User: How does this 64-residue minibinder sit on its target, an IrrE N-terminal-like domain-containing protein from Butyrivibrio?

Target: MRKQEIVDFANGLRNTYHTNDPFELAKIWGIRIIERNHGFKGFKAQAVKFRGYAPYIAINSNYTEASKKILCAHELGHIFLHDETLNYFADIGGKINMQSEYEANLFVLALLEDQARLKVDMTEIPPYLLQNIVEQSIELKK

Starting design: SLDDLLSIIDSIDFDNPATRRYAYALLSILEELAEEMGDDSDDEDARLARRILRRIRRFARRNR

The two are predicted to dock like this:
């Protein structure tokens, strides 16, 4: 049920705003994108929300443009689907939540991929495979 | 406020892998905000912003 709601939500965004570009969607929603090169190759992207402010998405600028689109979509998924977990920056208990990561990856696939191209029901893709699909698409700039 | 940003920086635990990505994201955001405030170079907030920037950049170099 929730899986299909995520797919329907992503389709709804695309149909309503006539774009699947997560950077354009972020602009529409007042979400600020910050791209910096800190030399931390292990850092990819992270949504951050301060209490009382619109969310930010920090993206490592060392990734390719195609990769940054995927990273932005992933973090945008967290903002749309997991707002309550973003209300407190100093959440030191920031435990890795496998369900929330699965949901963000599903949102990425639903937003960015053409259903005809996949030939499969996205909601039936096993979580480990979905994660691999998204992660294998992420590349650092040469 | 800048005081709030400093408090956040002091609370970051860079030794915890689970929160490290939040630390990197925060440094990126704080750097951007501090640069924006530093462009008004004649007030106390601008001077504080420049100090924050130096601290952030030093930390980034040490933790590459």
């Amino acid at each position: 049920m929730r899986k299909q709601e995520i797919v329907d939500f992503a389709n709804g965004l695309r149909n309503t705003y006539h774009t699947n570009d997560p950077f354009e969607l972020a602009k529409i929603w007042g979400i600020r994108i910050i791209e910096r090169n800190h030399g931390f190759k292990g850092f990819k992207a992270q949504a951050v929300k301060f209490r009382g402010y619109a969310p930010y998405i920090a993206i490592n600028s060392n990734y390719t443009e195609a990769s940054k689109k995927i990273l932005c979509a992933h973090e945008l998924g967290h903002i749309f689907l997991h707002d309550e977990t973003l209300n407190y920056f100093a959440d030191i208990g920031g435990k890795i939540n496998m369900q929330s990561e699965y949901e963000a990856n599903l949102f990425v696939l639903a937003l960015l991929e053409d259903q005809a191209r996949l030939k499969v029901d996205m909601t039936e893709i096993p979580p480990y495979l979905l994660q691999n699909i998204v992660e294998q698409s992420i590349e650092l700039k040469k | 406020s800048l005081d709030d940003l400093l408090s956040i920086i002091d609370s970051i635990d860079f030794d915890n892998p689970a929160t490290r990505r939040y630390a990197y994201a925060l440094l990126s955001i704080l750097e951007e905000l501090a640069e924006e405030m530093g462009d008004d170079s004649d007030d106390e907030d601008a001077r504080l912003a420049r100090r924050i920037l130096r601290r952030i950049r030093r930390f980034a170099r040490r933790n590459r």

Model: The binder is modelled with three helices, but it has no reliable placement on the target. All structures and binding effects here come from computer modelling rather than measurement. Each design is compared with the parent sequence, meaning the best one so far, which is initially the starting design.

User: What do A25D, E31Q and E35D do together?

Model: The binder's Ala25, Glu31 and Glu35 lie in helix 2, with no dependable contacts. The design ranks worse. Its placement stays uncertain, so contacts cannot explain the cost of rearranging these acidic groups.

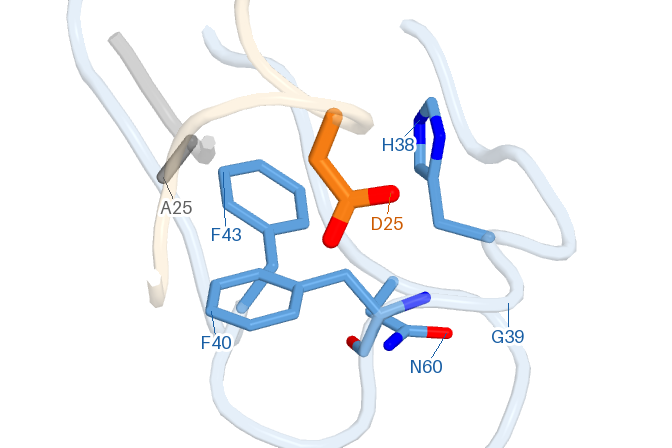
A25D near target His38, Gly39, Phe40, Phe43 and Asn60, with the old binder laid onto the new pose, the old side chain gray, the new one orange and target residues blue. Here and below, any dashes link polar atoms that lie close in one sampled model; some don't hold up in repeat predictions, and the text doesn't count them.

User: What about L26V, E31W and E36R?

Model: Also in helix 2, these shorten a leucine, replace one acid with a large ring and reverse another's charge. None of the old residues has a known partner. The predicted effect is negative, and no clear interface emerges.

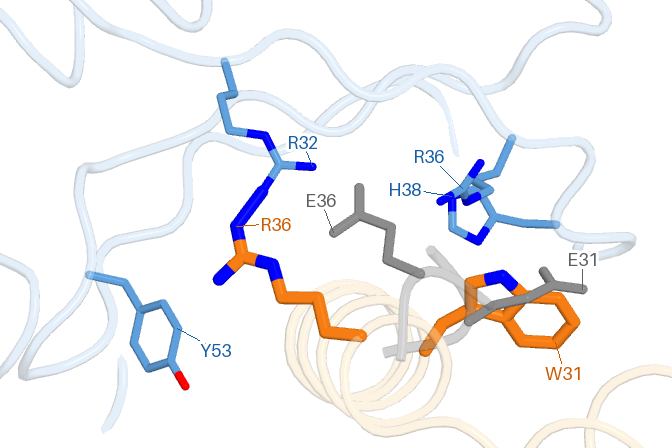
E31W and E36R with target Arg32, Arg36, His38 and Tyr53.

User: And E35K alone?

Model: This reverses the charge of binder Glu35, whose contacts are undefined. It ranks worse. An acid may suit the position better, though the binder is too poorly placed to show why.

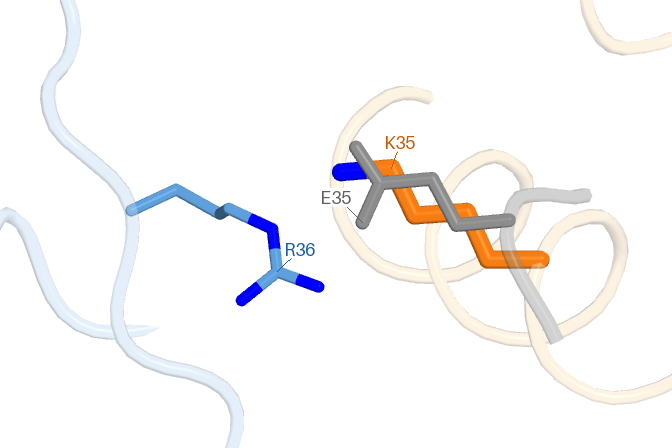
E35K beside target Arg36.

User: How does Y24K fare?

Model: Binder Tyr24, in helix 2 and without an established partner, trades its ring for a flexible, positively charged chain. The change has a negative predicted effect. The aromatic surface may be useful, but the docking remains unresolved.

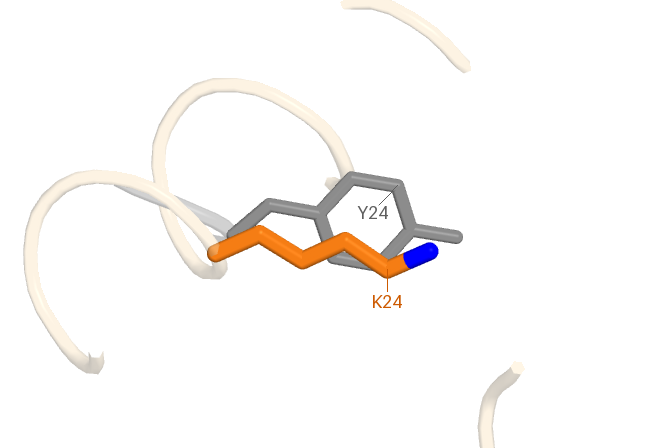
Y24K with the old binder laid onto the new pose and no target residue near enough to draw.

User: What happens with E36I?

Model: Binder Glu36, which has no assignable contacts, becomes branched and hydrophobic. This ranks worse and leaves the binder unsettled. Losing the acid is a possible cause.

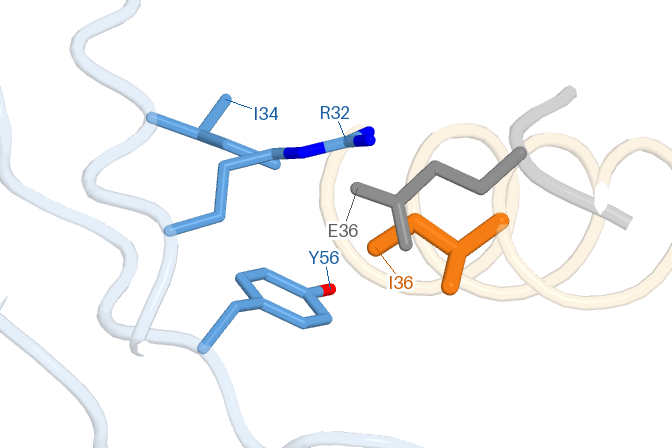
E36I near target Arg32, Ile34 and Tyr56, with the old binder superimposed on the new pose.

User: What do L26F, L33D and A60L give?

Model: They put a ring and an acid in place of two helix 2 leucines and enlarge an alanine in helix 3, all without known contacts. The predicted effect is negative. With no trustworthy pose and three simultaneous changes, the cause stays open.

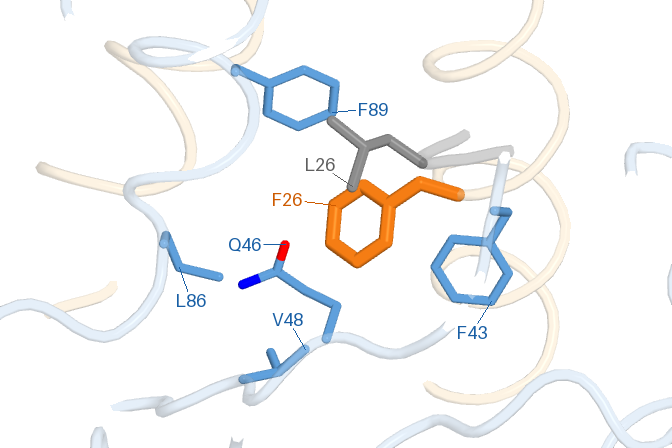
L26F among target Phe43, Gln46, Val48, Leu86 and Phe89, with the old binder laid onto the new pose.

User: How about Y24Q, I29D and E31A?

Model: The binder's Tyr24, Ile29 and Glu31 have no defined partners in the parent sequence, which is still the starting design. The combination ranks worse, again without a firm placement. Stripping hydrophobic surface from helix 2 could contribute.

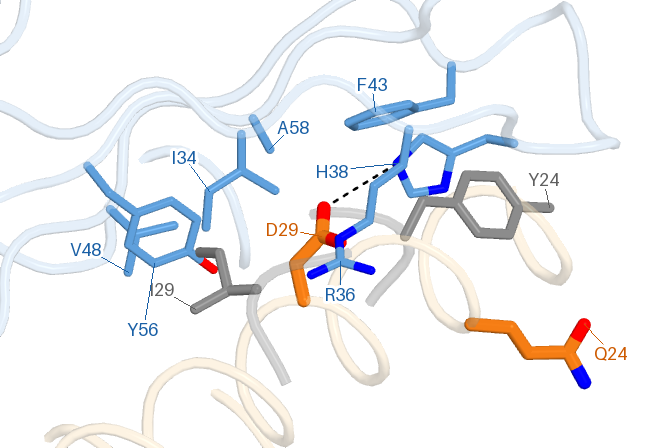
I29D and Y24Q with target Ile34, Arg36, His38, Phe43, Val48, Tyr56 and Ala58.

User: What does L26I do?

Model: Binder Leu26, with no reliable contacts, becomes its isomer, which branches closer to the backbone. The predicted effect is positive, and this design becomes the parent sequence. The binder now takes a defined position, with Ile26 resting against target Phe50. Size and hydrophobicity hardly differ, so shape is the likely reason. Valine and phenylalanine appear here only alongside other changes, so their own merits are unknown.

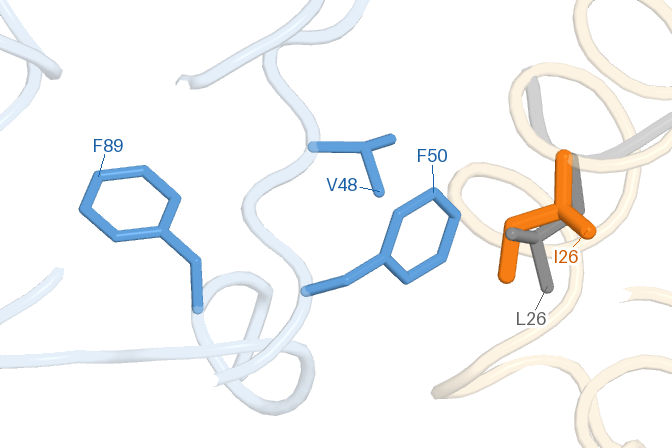
L26I with target Val48, Phe50 and Phe89.

User: What is the effect of Y22I?

Model: Binder Tyr22, in helix 2, lies against target Gln46, Asn87, Tyr88 and Phe89. The design ranks far worse and loses its defined placement. Isoleucine probably cannot cover this mixed polar and aromatic patch as the broad tyrosine side chain does.

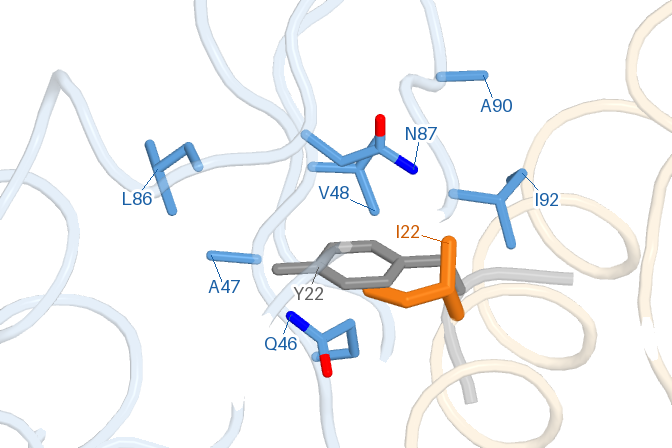
Y22I with target Gln46, Ala47, Val48, Leu86, Asn87, Ala90 and Ile92.

User: And A18K, A25G and N63D?

Model: In the binder, loop residue Ala18 has no persistent contact, Ala25 nestles against target Phe43 and Gln46, and Asn63 in helix 3 grazes target Phe40. The predicted effect is strongly negative, and the pose becomes uncertain. Glycine removes a contacting methyl group and tends to loosen helices, making A25G a plausible but unproven cause.

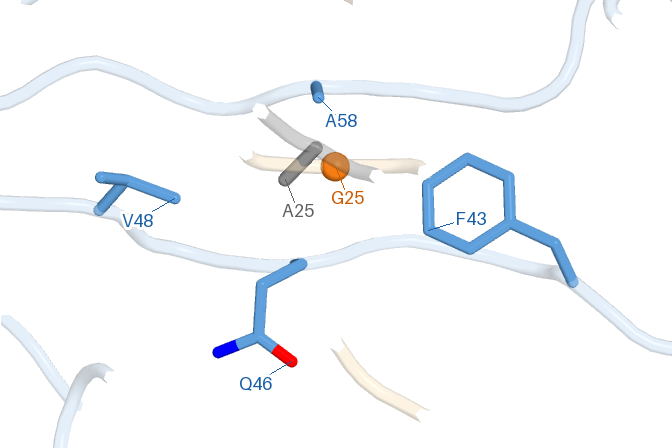
A25G with target Phe43, Gln46, Val48 and Ala58.

User: What comes of I8Q, S28A and R64Q?

Model: Binder Ile8 in helix 1 touches target Phe50, Ser28 in helix 2 meets target Arg36, and the terminal Arg64 hydrogen-bonds to the backbone of target His38. This design ranks far better, so all three changes join L26I in the parent sequence.

Gln8 keeps the contact with target Phe50, leans on target Arg51 and hydrogen-bonds to that arginine's backbone. Ala28 touches target Arg36 and His38, while Gln64 gives up the old hydrogen bond and only brushes target Phe40. Elsewhere, binder Leu5 gains packing and a backbone hydrogen bond with target Tyr53, and binder Ile9 reaches target Phe50. Helix 1 seems better seated, and alanine may steady helix 2, but no single change can take the credit.

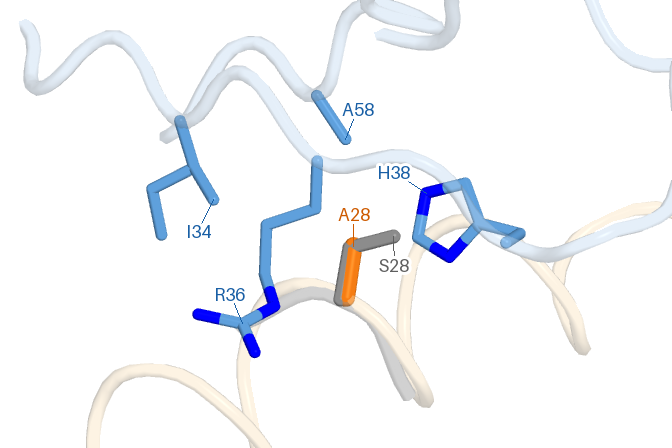
S28A with target Ile34, Arg36, His38 and Ala58.

User: How does I29W compare?

Model: Binder Ile29 sits among target Ile34, Val48, Phe50 and Tyr56. The change has a large negative predicted effect. Of those partners, Trp29 keeps only Ile34 and Tyr56. The binder's Ala25 gains a backbone hydrogen bond to target Tyr56, but its Leu5 loses the one to target Tyr53, Ile26 leaves target Val48, and Ala28 leaves target His38. The ring is probably too bulky and shifts the surrounding interface.

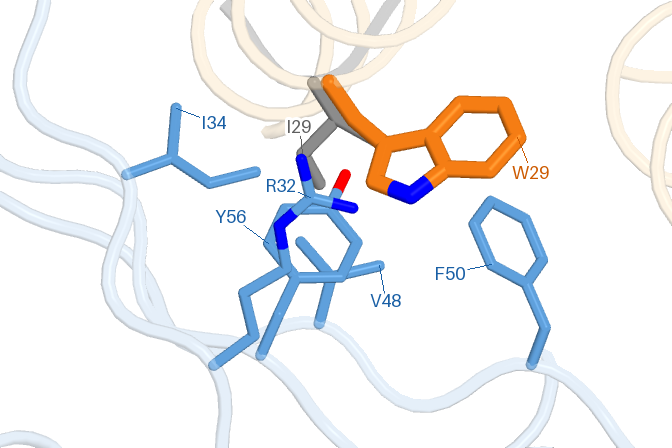
I29W with target Arg32, Ile34, Val48, Phe50 and Tyr56.

User: What about Y22F, E35D and E36A?

Model: Binder Tyr22 contacts target Gln46 and Phe89, while Glu35 and Glu36 form salt bridges with target Arg36 and Arg32, respectively. The result ranks far worse. Phe22 keeps both partners and adds target Ile92, and Asp35 keeps its bridge, but Ala36 makes no lasting contact. Binder Glu31 also loses its bridge to target Arg36, and Leu5 its hydrogen bond to target Tyr53. Reduced charge pairing is a reasonable explanation, although the missing tyrosine hydroxyl may matter too.

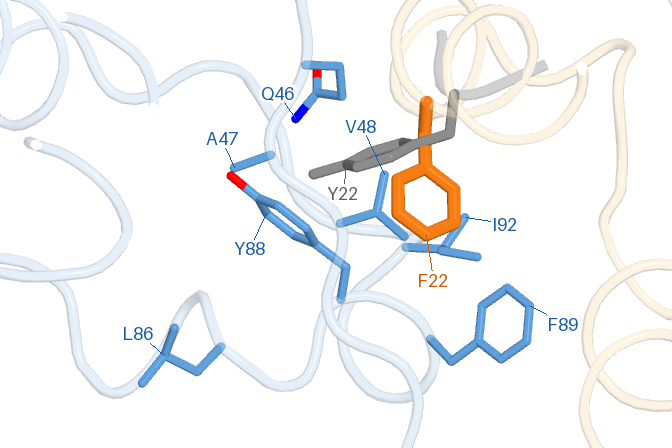
Y22F with target Gln46, Ala47, Val48, Leu86, Tyr88, Phe89 and Ile92.

User: What do L5R, R21K and E36Q do?

Model: Binder Leu5 rests on target Phe50 and Tyr53, with its backbone bonded to the latter. In helix 2, Arg21 skims target Gln46 and Ile96, and Glu36 pairs with target Arg32. The predicted effect is sharply negative, with no dependable pose left. Placing a charge at a hydrophobic contact and neutralizing a salt-bridging acid could each be responsible.

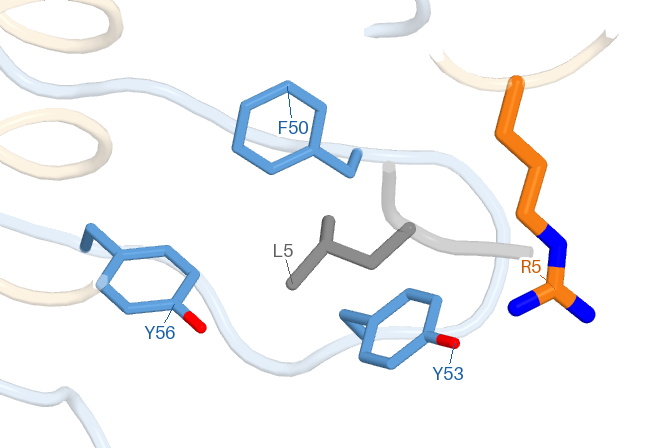
L5R near target Phe50, Tyr53 and Tyr56, with the variant laid onto the earlier design's pose.

User: And L33I?

Model: Binder Leu33, in helix 2, makes only glancing contact with target Arg32 and Tyr56. The design ranks about the same, and the parent sequence keeps leucine. Ile33 just brushes target Tyr56, suggesting a peripheral position that tolerates a similar side chain.

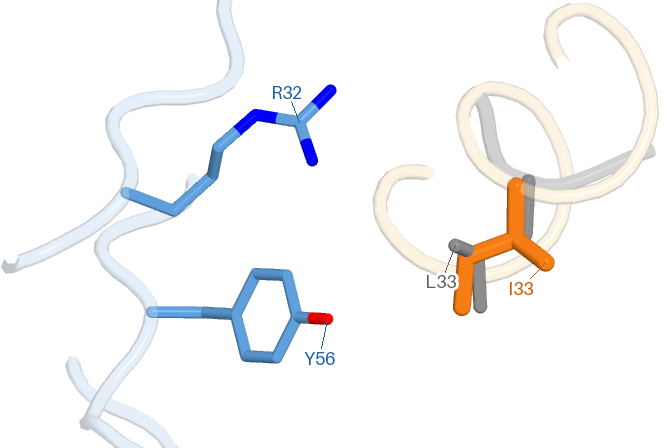
L33I with target Arg32 and Tyr56.

User: How do D4S, L5F and R21Y fare?

Model: In binder helix 1, Asp4 lightly touches target Arg51 and Tyr53, and Leu5 lies on target Phe50 and Tyr53. Binder Arg21 grazes target Gln46 and Ile96. Together the changes rank far worse.

Ser4 skims target Tyr53, and Tyr21 presses on target Gln46. Phe5 touches target Phe50, Tyr53 and Tyr56 but lacks leucine's backbone hydrogen bond. Meanwhile, binder Thr19 parts from target Phe89, and binder Ile26 from target Val48. The larger rings may gain local contacts at the expense of the overall fit.

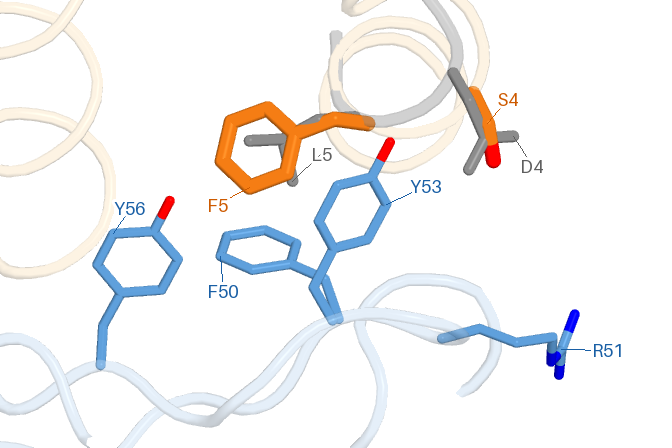
L5F and D4S with target Phe50, Arg51, Tyr53 and Tyr56.

User: What happens with I9R?

Model: Binder Ile9, in helix 1, sits against target Phe50. The predicted effect is strongly negative, and the binder can no longer be placed with confidence. As this is a lone change, it suggests that a long, charged side chain fits poorly in the hydrophobic cluster around that ring.

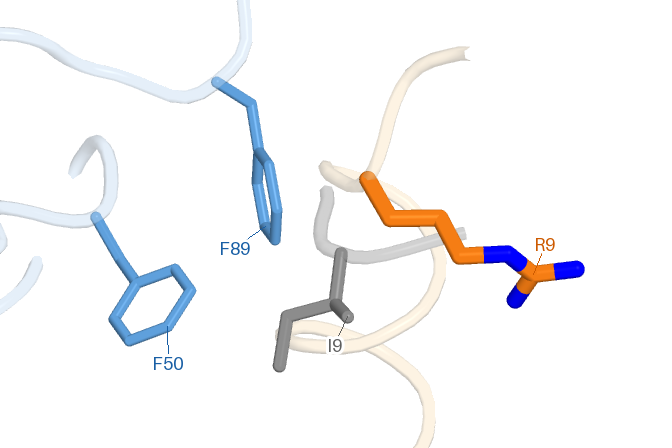
I9R with target Phe50 and Phe89.

User: What about L5D, E32M and E35D?

Model: Binder Leu5 covers target Phe50 and Tyr53. In helix 2, Glu32 bridges target Arg32 and Arg36 while touching target Ile34, and Glu35 also pairs with target Arg36. This design ranks far worse and has no clear placement. Likely causes are an acid facing aromatic rings and the loss of charge between the arginines, though neither is isolated.

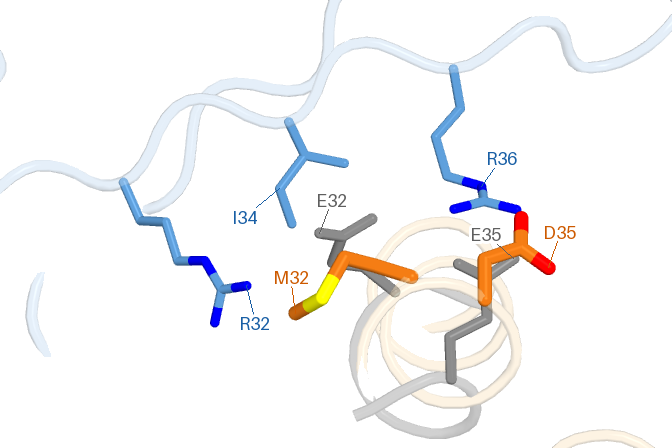
E32M and E35D near target Arg32, Ile34 and Arg36, with the variant laid onto the earlier design's pose.

User: Which design is best overall?

Model: The one carrying I8Q, L26I, S28A and R64Q. It ranks far better than the starting design and has a confidently predicted interface, built mainly from helices 1 and 2.

Final design: SLDDLLSQIDSIDFDNPATRRYAYAILAILEELAEEMGDDSDDEDARLARRILRRIRRFARRNQ

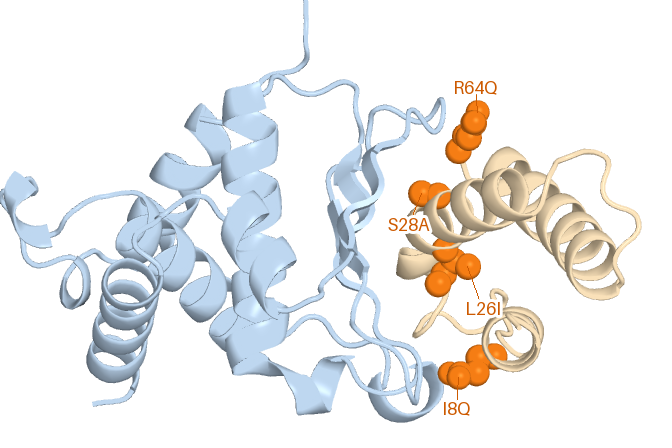
The whole final complex, with the target pale blue, the binder pale orange and the side chains that differ from the start as orange spheres.

User: What does this target want from a binder?

Model: The predictions favor medium-sized aliphatic side chains around target Phe50, supplied by binder Leu5, Ile9, Ile26 and Ile29, with the last two also meeting target Val48. Exact shape appears to count, since isoleucine outranks leucine at position 26. Beside this cluster, binder Gln8 hydrogen-bonds to the backbone of target Arg51, and the backbone of binder Leu5 to target Tyr53.

They also favor an aromatic residue at binder position 22, where tyrosine joins binder Ile12 and Thr19 around target Phe89. Binder Tyr24 covers target Phe40 and Phe43, and small alanines at positions 25 and 28 fit where helix 2 approaches the target. Farther along that helix, Glu31, Glu32, Glu35 and Glu36 supply the negative charge that complements target Arg32 and Arg36.

The predictions argue against charges in the hydrophobic cluster, a bulky ring at binder position 29, removing the rings at 22 or 24, and neutralizing or reversing the acids. Glycine at 25 and replacements for Leu5 also look unfavorable, but that evidence, like much of that for the acids, comes from combined changes.